Student: The target is a DUF2190 family protein from Gammaproteobacteria: MRIADGNKIDLTAPIGGFIKDVPAKYGSLIVVPNYSAKEGQVVSCTYRGLFDGPIKAGDSPTFTGEDAYFHDGEFTKTLPVGDGAVTVPVGVFIDNGVLLMGFSVSG

The starting antibody Fv, with heavy (HC) and light (LC) chains each numbered sequentially, is: VH: QVQLQESGPGLVAPSQSLSITCTVSGFSLTSSKINWVRQPPGKGLEWLGMISYFGNTYYNSALKSRLSISKDNSKSQVFLKMNSLHTDDTARYYCAREAPKNPGYWGQGTTVTVSS VL: DIVLTQSPASLSASVGETVTITCRASGNIHTDIAWYQQKQGKSPQLLVYYADFLADGVPSRFSGSGSGTQYSLKINSLQPDDFGSYYCQHLDPPRTFGGGTKLEIK

Backbone model:
Amino acid sequence: MRIADGNKIDLTAPIGGFIKDVPAKYGSLIVVPNYSAKEGQVVSCTYRGLFDGPIKAGDSPTFTGEDAYFHDGEFTKTLPVGDGAVTVPVGVFIDNGVLLMGFSVSG
Amino acid sequence: QVQLQESGPGLVAPSQSLSITCTVSGFSLTSSKINWVRQPPGKGLEWLGMISYFGNTYYNSALKSRLSISKDNSKSQVFLKMNSLHTDDTARYYCAREAPKNPGYWGQGTTVTVSS
Amino acid sequence: DIVLTQSPASLSASVGETVTITCRASGNIHTDIAWYQQKQGKSPQLLVYYADFLADGVPSRFSGSGSGTQYSLKINSLQPDDFGSYYCQHLDPPRTFGGGTKLEIK
């Protein structure tokens, strides 16, 4: 049964809360909170679309559709390494942003 | 340590252009937004614009036609340009860092006087 | 553009008093507001962001509140170091400032 249409989902903010427009990993998703929320508050988050966000120092994406990864709160074109690293692209660098695709990023 | 330092011309004639450089250290321009704010003598704060992580720019609606913000990530520099100066553009100009979960570091500002 | 009407424009108070400064927005800003303190001759300093998140290093006697179009900064138990100017700012571009509130010692 369909519950909702669109690119948004209501989520309960985790420990540390959500900050508006700051991308965060929520389970297997990368989400962008639409408003700031403290732990335990329910807030609408977007999980697909074109977003601006912090990028790993030293990265120089050309925004030509190259794979985008998310690691330690930052976007990167470099495949993350180490235990718990997300090695699946979250989207692509394009149009001077990151196009989030709504992928599950844990296995 | 996070530092921002504005460098500008001091005195500029009306109708000329203003160029101010914000040199940053202790953080990367790819992980922060930089805002530009000015304050005329004895008056309040006025937001001029900002440049985001990927270089997208946003401007004060009333000043947009005269403003340009750019950056060079490798030099840790952000640039403000304002064309067609008026004496009303006399102010202290600030750059300020904005980062996720820890916004709010400001430079000391640089005074620009627009006078004949 | 959102217009922020900040009140009062000036306020006199004594050390130890509690004061409240208000900021009214011309439209719903969904908690997208920050508060800054500026002491004479200094750069502004962030106090509160997203209406009620306290910035690092800011004493807990400062607090923000509000929703919709009405927002407030509260300063409990004023200290000598709290006197200066206070500004609210809408955080969605274009990022307009309020007109400021000058807080003076009585």

Tutor: Every structure and binding verdict here comes from computation rather than experiment.

Student: The first design changes HC Tyr53 to Arg and HC Phe54 to Thr. The tyrosine rests on target Asp52, Gly53 and Pro54, the phenylalanine on a patch including Ile55 and Phe63. Is this an upgrade?

Tutor: No, a large predicted downgrade, with no reliable binding arrangement. Replacing both rings probably removes too much nonpolar contact. The starting design remains the parent.

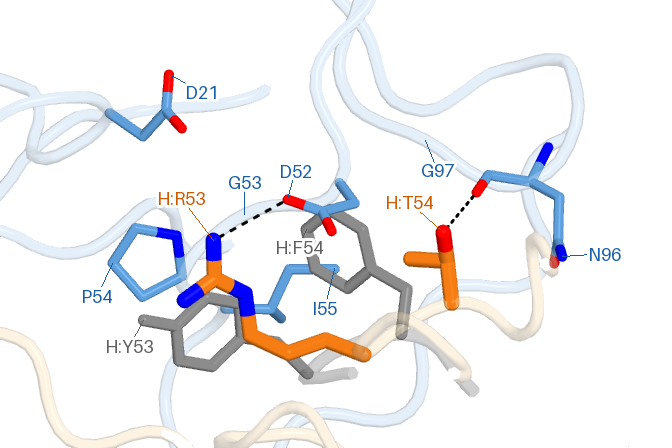
HC Tyr53 to Arg and Phe54 to Thr near target Pro54 and Ile55, with old side chains gray, new ones orange and target residues blue. Dashes in these pictures mark polar contacts in a single prediction; the text counts only contacts that most of the models share.

Student: Take HC Ser31 to His and HC Phe54 to Ile. The serine grazes target Pro54, Ile55 and Glu74. Does this compromise binding?

Tutor: Yes, severely in the prediction, and the model cannot place the antibody with confidence. Isoleucine is hydrophobic, so that property alone may not suffice, though the histidine could be responsible.

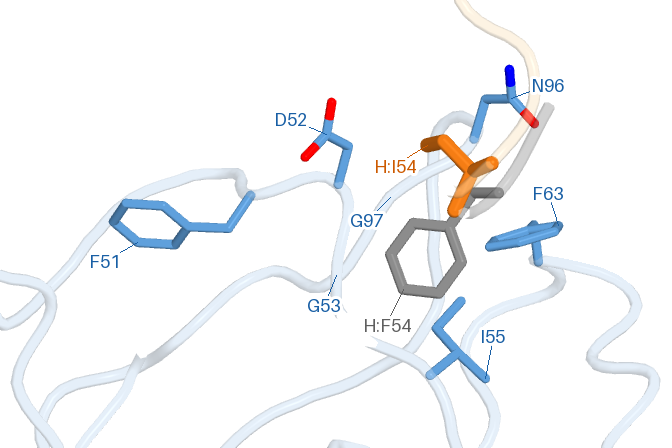
HC Phe54 to Ile beside target Ile55 and Phe63.

Student: What about HC Asn56 to Arg and HC Tyr58 to Asp? The asparagine hydrogen-bonds to target Asn96; the tyrosine has no lasting contact. Does this design bind less well?

Tutor: No, it is predicted to bind better and becomes the parent. HC Arg56 forms a salt bridge and a backbone hydrogen bond with target Asp95. That pairing plausibly helps, although HC Asp58, still out of contact, could contribute indirectly.

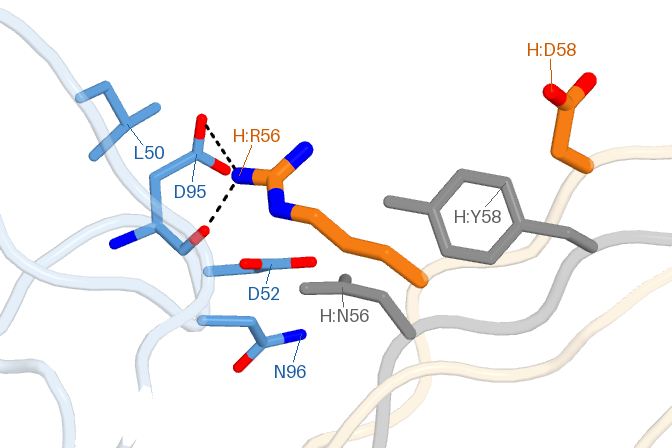
HC Asn56 to Arg and Tyr58 to Asp near target Asp95 and Asn96.

Student: HC Ser28 brushes target Ala57, and LC Tyr50 lies against target Lys20 and Ser36. How would HC Ser28 to Arg with LC Tyr50 to Met change the interaction?

Tutor: It would weaken it, by prediction. The arginine gains a salt bridge to target Glu74 and a hydrogen bond to Ile55's backbone. The methionine touches target Ile19 and Ser36 but loses Lys20, which may outweigh those gains.

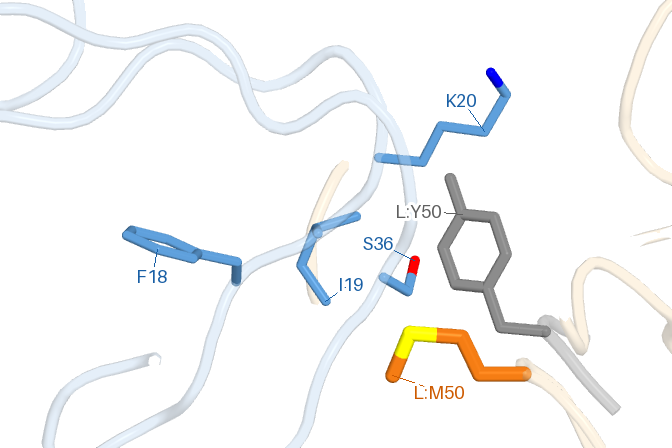
LC Tyr50 to Met beside target Ile19, Lys20 and Ser36.

Student: HC Ser52 hydrogen-bonds to target Asp52, and HC Phe54 now sits against target Ile55, Pro61 and Phe63. How does HC Ser52 to Gly with HC Phe54 to Lys change affinity?

Tutor: It probably lowers it sharply; no dependable complex is predicted. Burying a charge in that oily patch is likely costly, and glycine may also loosen the loop.

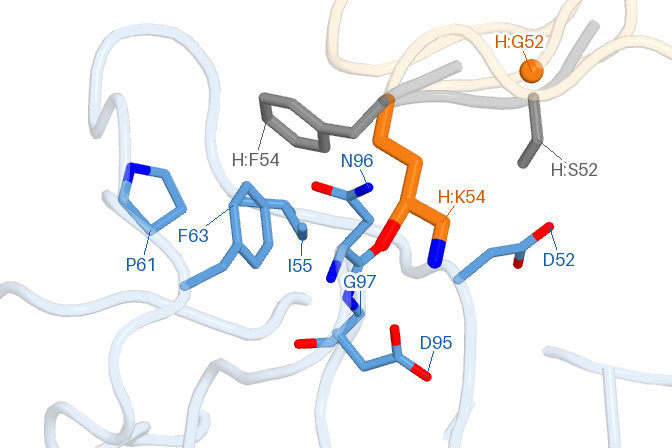
HC Ser52 to Gly and Phe54 to Lys near target Asp52, Ile55 and Phe63.

Student: Are HC Tyr53 to Trp and LC Tyr50 to Phe an upgrade? These tyrosines cover target Asp52 through Pro54, and Lys20 and Ser36, respectively.

Tutor: No, a predicted downgrade. Tryptophan reaches no additional residues, while phenylalanine, like methionine, trades target Lys20 for Ile19. The tyrosine hydroxyl may help position the LC ring.

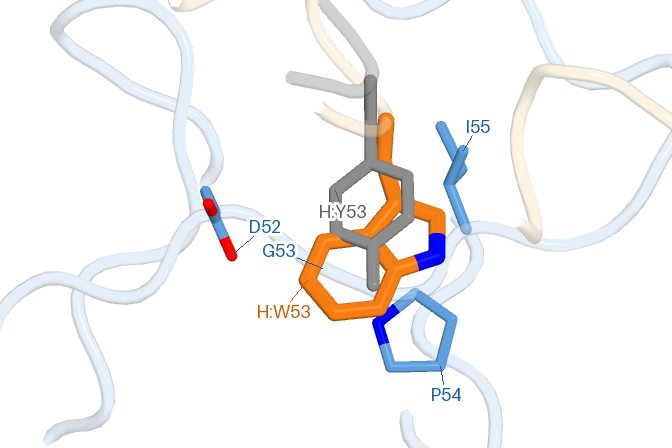
HC Tyr53 to Trp beside target Asp52, Gly53 and Pro54.

Student: Consider HC Phe54 to Leu, at the target's Ile55 and Phe63 patch, with HC Lys101 to Arg, where the lysine leans on target Ile19. Does this compromise binding?

Tutor: No, it's a large predicted improvement, and the new parent. Leucine keeps target Ile55 and Phe63, adds Asp52, Asn96 and Gly97, and makes a backbone hydrogen bond with Asn96. Arginine keeps target Ile19 and hydrogen-bonds to the Gly16 and Gly17 backbones. Leucine, branching farther from the backbone than isoleucine or threonine, may fit better, but neither edit is tested alone.

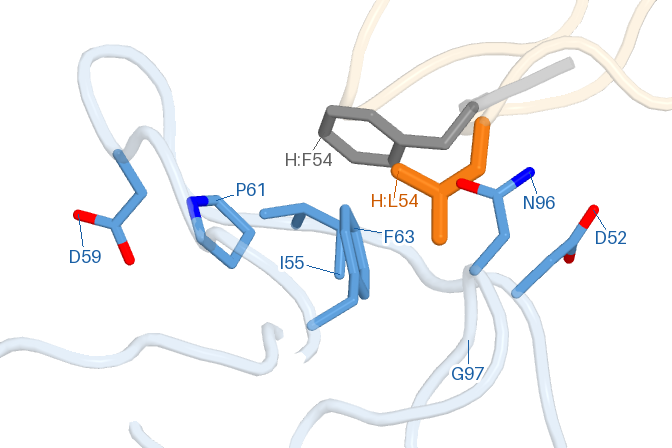
HC Phe54 to Leu among target Ile55, Phe63 and Asn96.

Student: LC Asp32 forms a salt bridge with target Lys20, and LC Tyr49 skims target Ile19. With LC Asp32 to Asn and LC Tyr49 to Phe, does the design bind less well?

Tutor: Yes, less well in the model. Asparagine still touches target Lys20 but cannot pair with its charge, the likeliest cause. Phenylalanine remains peripheral, and HC Arg101 loses its bond to target Gly17.

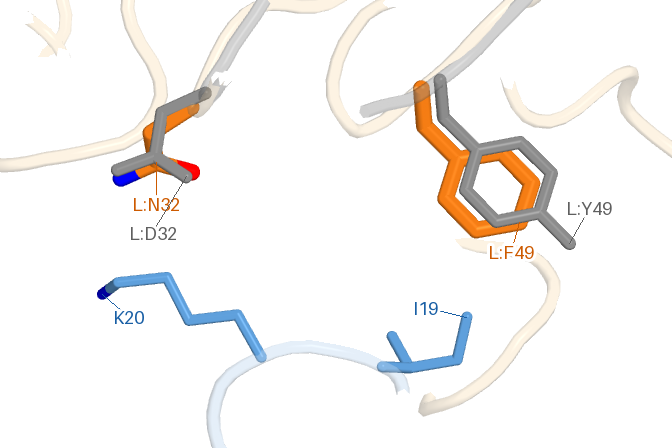
LC Asp32 to Asn and Tyr49 to Phe near target Ile19 and Lys20.

Student: How would HC Pro100 to Met and LC His30 to Trp change the interaction? The proline contacts target Val22, the histidine target Tyr35.

Tutor: They are expected to weaken it. Both contacts survive and methionine adds target Asp21, but HC Leu54 and Arg56 lose hydrogen bonds to target Asn96 and Asp95. The extra bulk may shift the whole antibody.

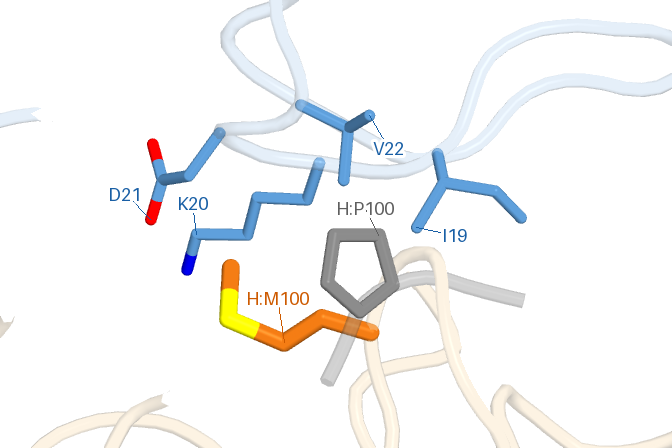
HC Pro100 to Met beside target Asp21 and Val22.

Student: HC Ser52 bonds to target Asp52, while LC Asp52 has a salt bridge and a backbone hydrogen bond with target Lys38. How does HC Ser52 to Lys with LC Asp52 to Asn change affinity?

Tutor: It probably raises it, by prediction, so this becomes the parent. The lysine hardly reaches target Asp52; the asparagine keeps the backbone bond and rests against target Lys38 without a salt bridge. These contacts don't explain the gain.

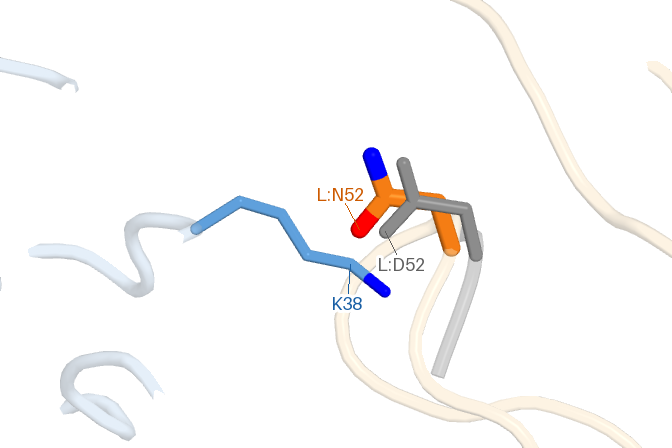
LC Asp52 to Asn beside target Lys38.

Student: Are LC Asp32 to Pro and LC Phe53 to Thr an upgrade? The aspartate pairs with target Lys20, and the ring lies against target Ile19 and Lys38.

Tutor: No, a steep predicted downgrade. Proline only grazes target Ser36, threonine holds no contact, and HC Arg101 loses both bonds to the target's glycines. Removing a charge pair and a ring together probably unseats this side.

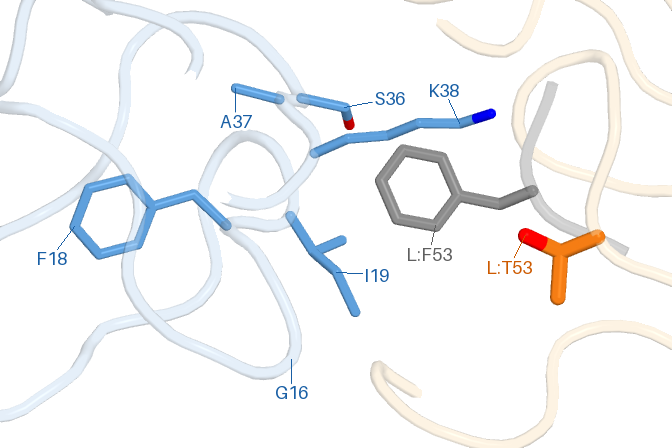
LC Phe53 to Thr near target Ile19 and Lys38.

Student: HC Thr30 touches target Ile55 and hydrogen-bonds to its backbone through both main chain and hydroxyl. LC Tyr50 now spans target Ile19, Lys20 and Ser36. Does HC Thr30 to Phe with LC Tyr50 to Asp compromise binding?

Tutor: Yes, the prediction falls heavily. Phenylalanine keeps the main-chain bond but lacks the hydroxyl. Aspartate hydrogen-bonds to target Ser36 yet abandons Ile19 and Lys20. Both losses plausibly matter.

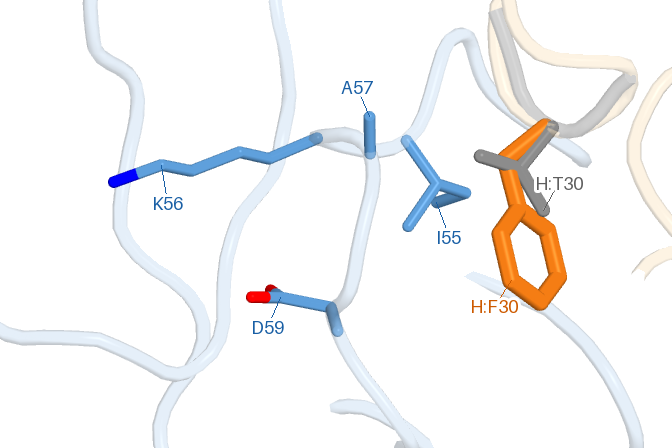
HC Thr30 to Phe beside target Ile55.

Student: With HC Ser28 to Gly and HC Thr30 to Ser, where the old residues touch target Ala57 and Ile55 respectively, does the design bind less well?

Tutor: No, about as well in the model, and the parent stays. Serine preserves both bonds to target Ile55, suggesting the hydroxyl matters more than the methyl. Glycine's fainter contact with target Ala57, and some losses at HC Leu54 and Arg56, seem tolerated.

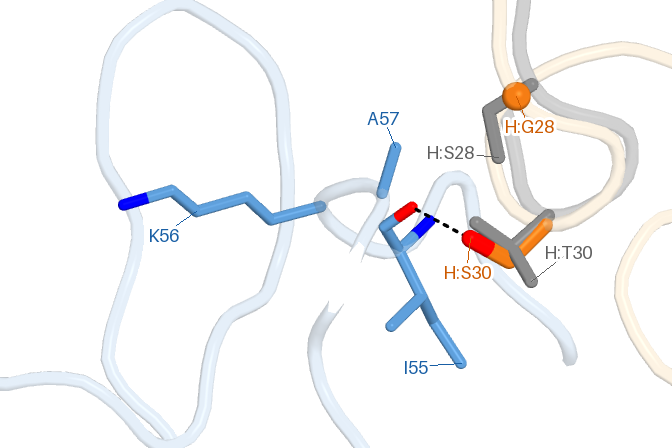
HC Ser28 to Gly and Thr30 to Ser near target Ile55 and Ala57.

Student: How would LC His30 to Arg and LC Asn52 to Asp change the interaction? The old residues meet target Tyr35 and Lys38.

Tutor: The prediction is little change, so the parent stays. Arginine adds a hydrogen bond to target Tyr35, and aspartate keeps asparagine's contacts without regaining the salt bridge. Charge at LC position 52 seems unimportant, unless the edits offset each other.

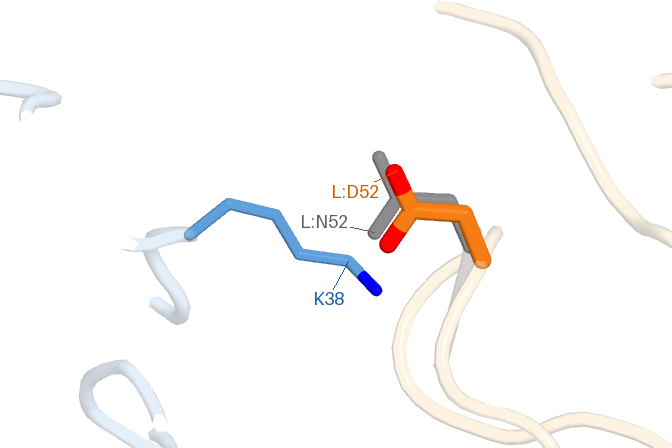
LC Asn52 to Asp beside target Lys38.

Student: HC Ser28 touches target Ala57, and HC Arg56 bonds to the backbones of target Asp95 and Asn96. How does HC Ser28 to Gln with HC Arg56 to Asp change affinity?

Tutor: It probably lowers it greatly, by prediction. Glutamine retains target Ala57, but aspartate loses contact and HC Leu54 lets go of target Asn96 and Gly97. A short, negative side chain likely suits the target's nearby Asp52 and Asp95 poorly.

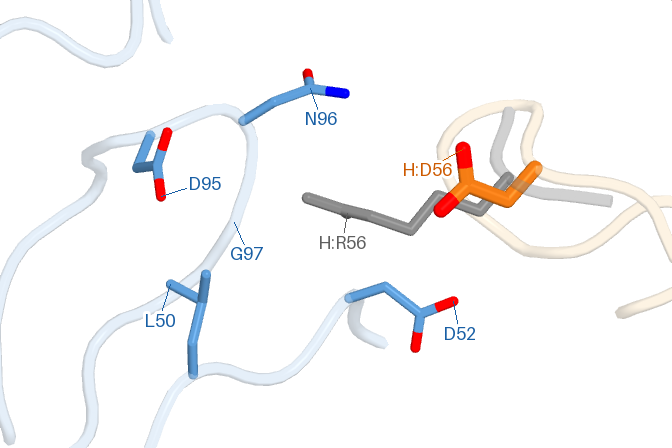
HC Arg56 to Asp near target Asp52, Asp95 and Asn96.

Student: Are HC Arg56 to Phe and HC Pro100 to Leu an upgrade? They replace contacts with target Asp95 and Asn96, and with Val22.

Tutor: No, a major predicted downgrade. Phenylalanine rests on target Asp52 but cannot donate arginine's hydrogen bonds, and leucine only skims target Ile19, Lys20 and Val22. HC Leu54 and Arg101 also lose bonds, perhaps because the loops sit differently.

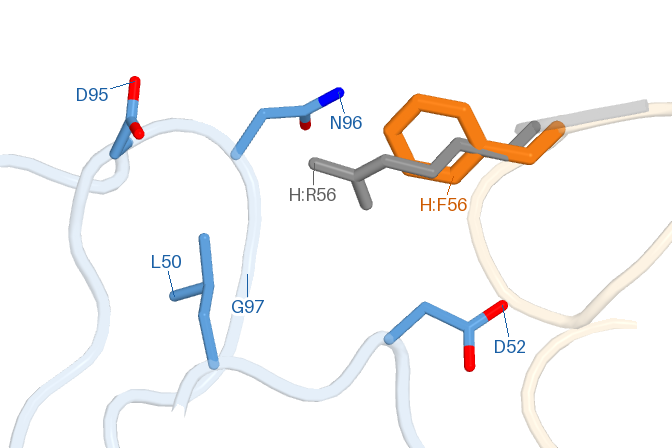
HC Arg56 to Phe near target Asp52, Asp95 and Asn96.

Student: Which design is best overall, and what does this target want?

Tutor: The best carries HC Lys52, Leu54, Arg56, Asp58 and Arg101 with LC Asn52, and is predicted to bind far better than the start: VH: QVQLQESGPGLVAPSQSLSITCTVSGFSLTSSKINWVRQPPGKGLEWLGMIKYLGRTDYNSALKSRLSISKDNSKSQVFLKMNSLHTDDTARYYCAREAPRNPGYWGQGTTVTVSS VL: DIVLTQSPASLSASVGETVTITCRASGNIHTDIAWYQQKQGKSPQLLVYYANFLADGVPSRFSGSGSGTQYSLKINSLQPDDFGSYYCQHLDPPRTFGGGTKLEIK

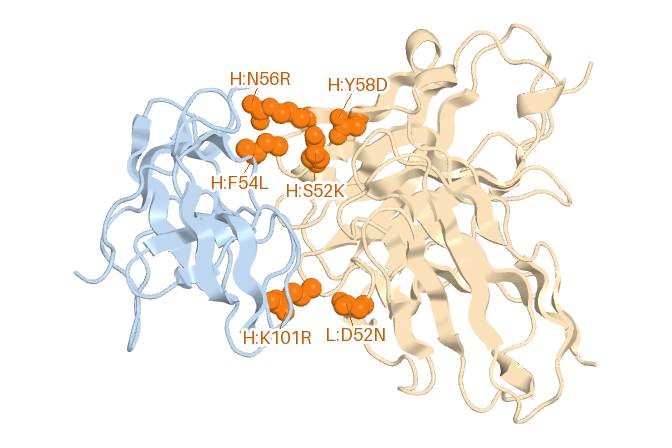
The whole final complex, with the target pale blue, the binder pale orange and side chains that differ from the start as orange spheres.

Tutor: On the HC, the predictions favor leucine at 54 against target Ile55 and Phe63, tyrosine at 53 over target Pro54, and a small hydroxyl residue at 30 for target Ile55's backbone. They favor arginines at 56 and 101, reaching the target backbone at Asp95 and Asn96 and at Gly16 and Gly17, and compact proline at 100 against target Val22.

On the LC, they favor aspartate at 32 for target Lys20, which LC Asp92 also pairs with, and Tyr50 and Phe53 around target Ile19. HC 28 and LC 30 and 52 appear more tolerant.

Since every design pairs two edits, individual roles remain inferences. The predictions discourage polar or beta-branched residues at HC 54, acidic or aromatic ones at HC 56, extra bulk at HC 30 or 100, and giving up the LC contacts with target Lys20.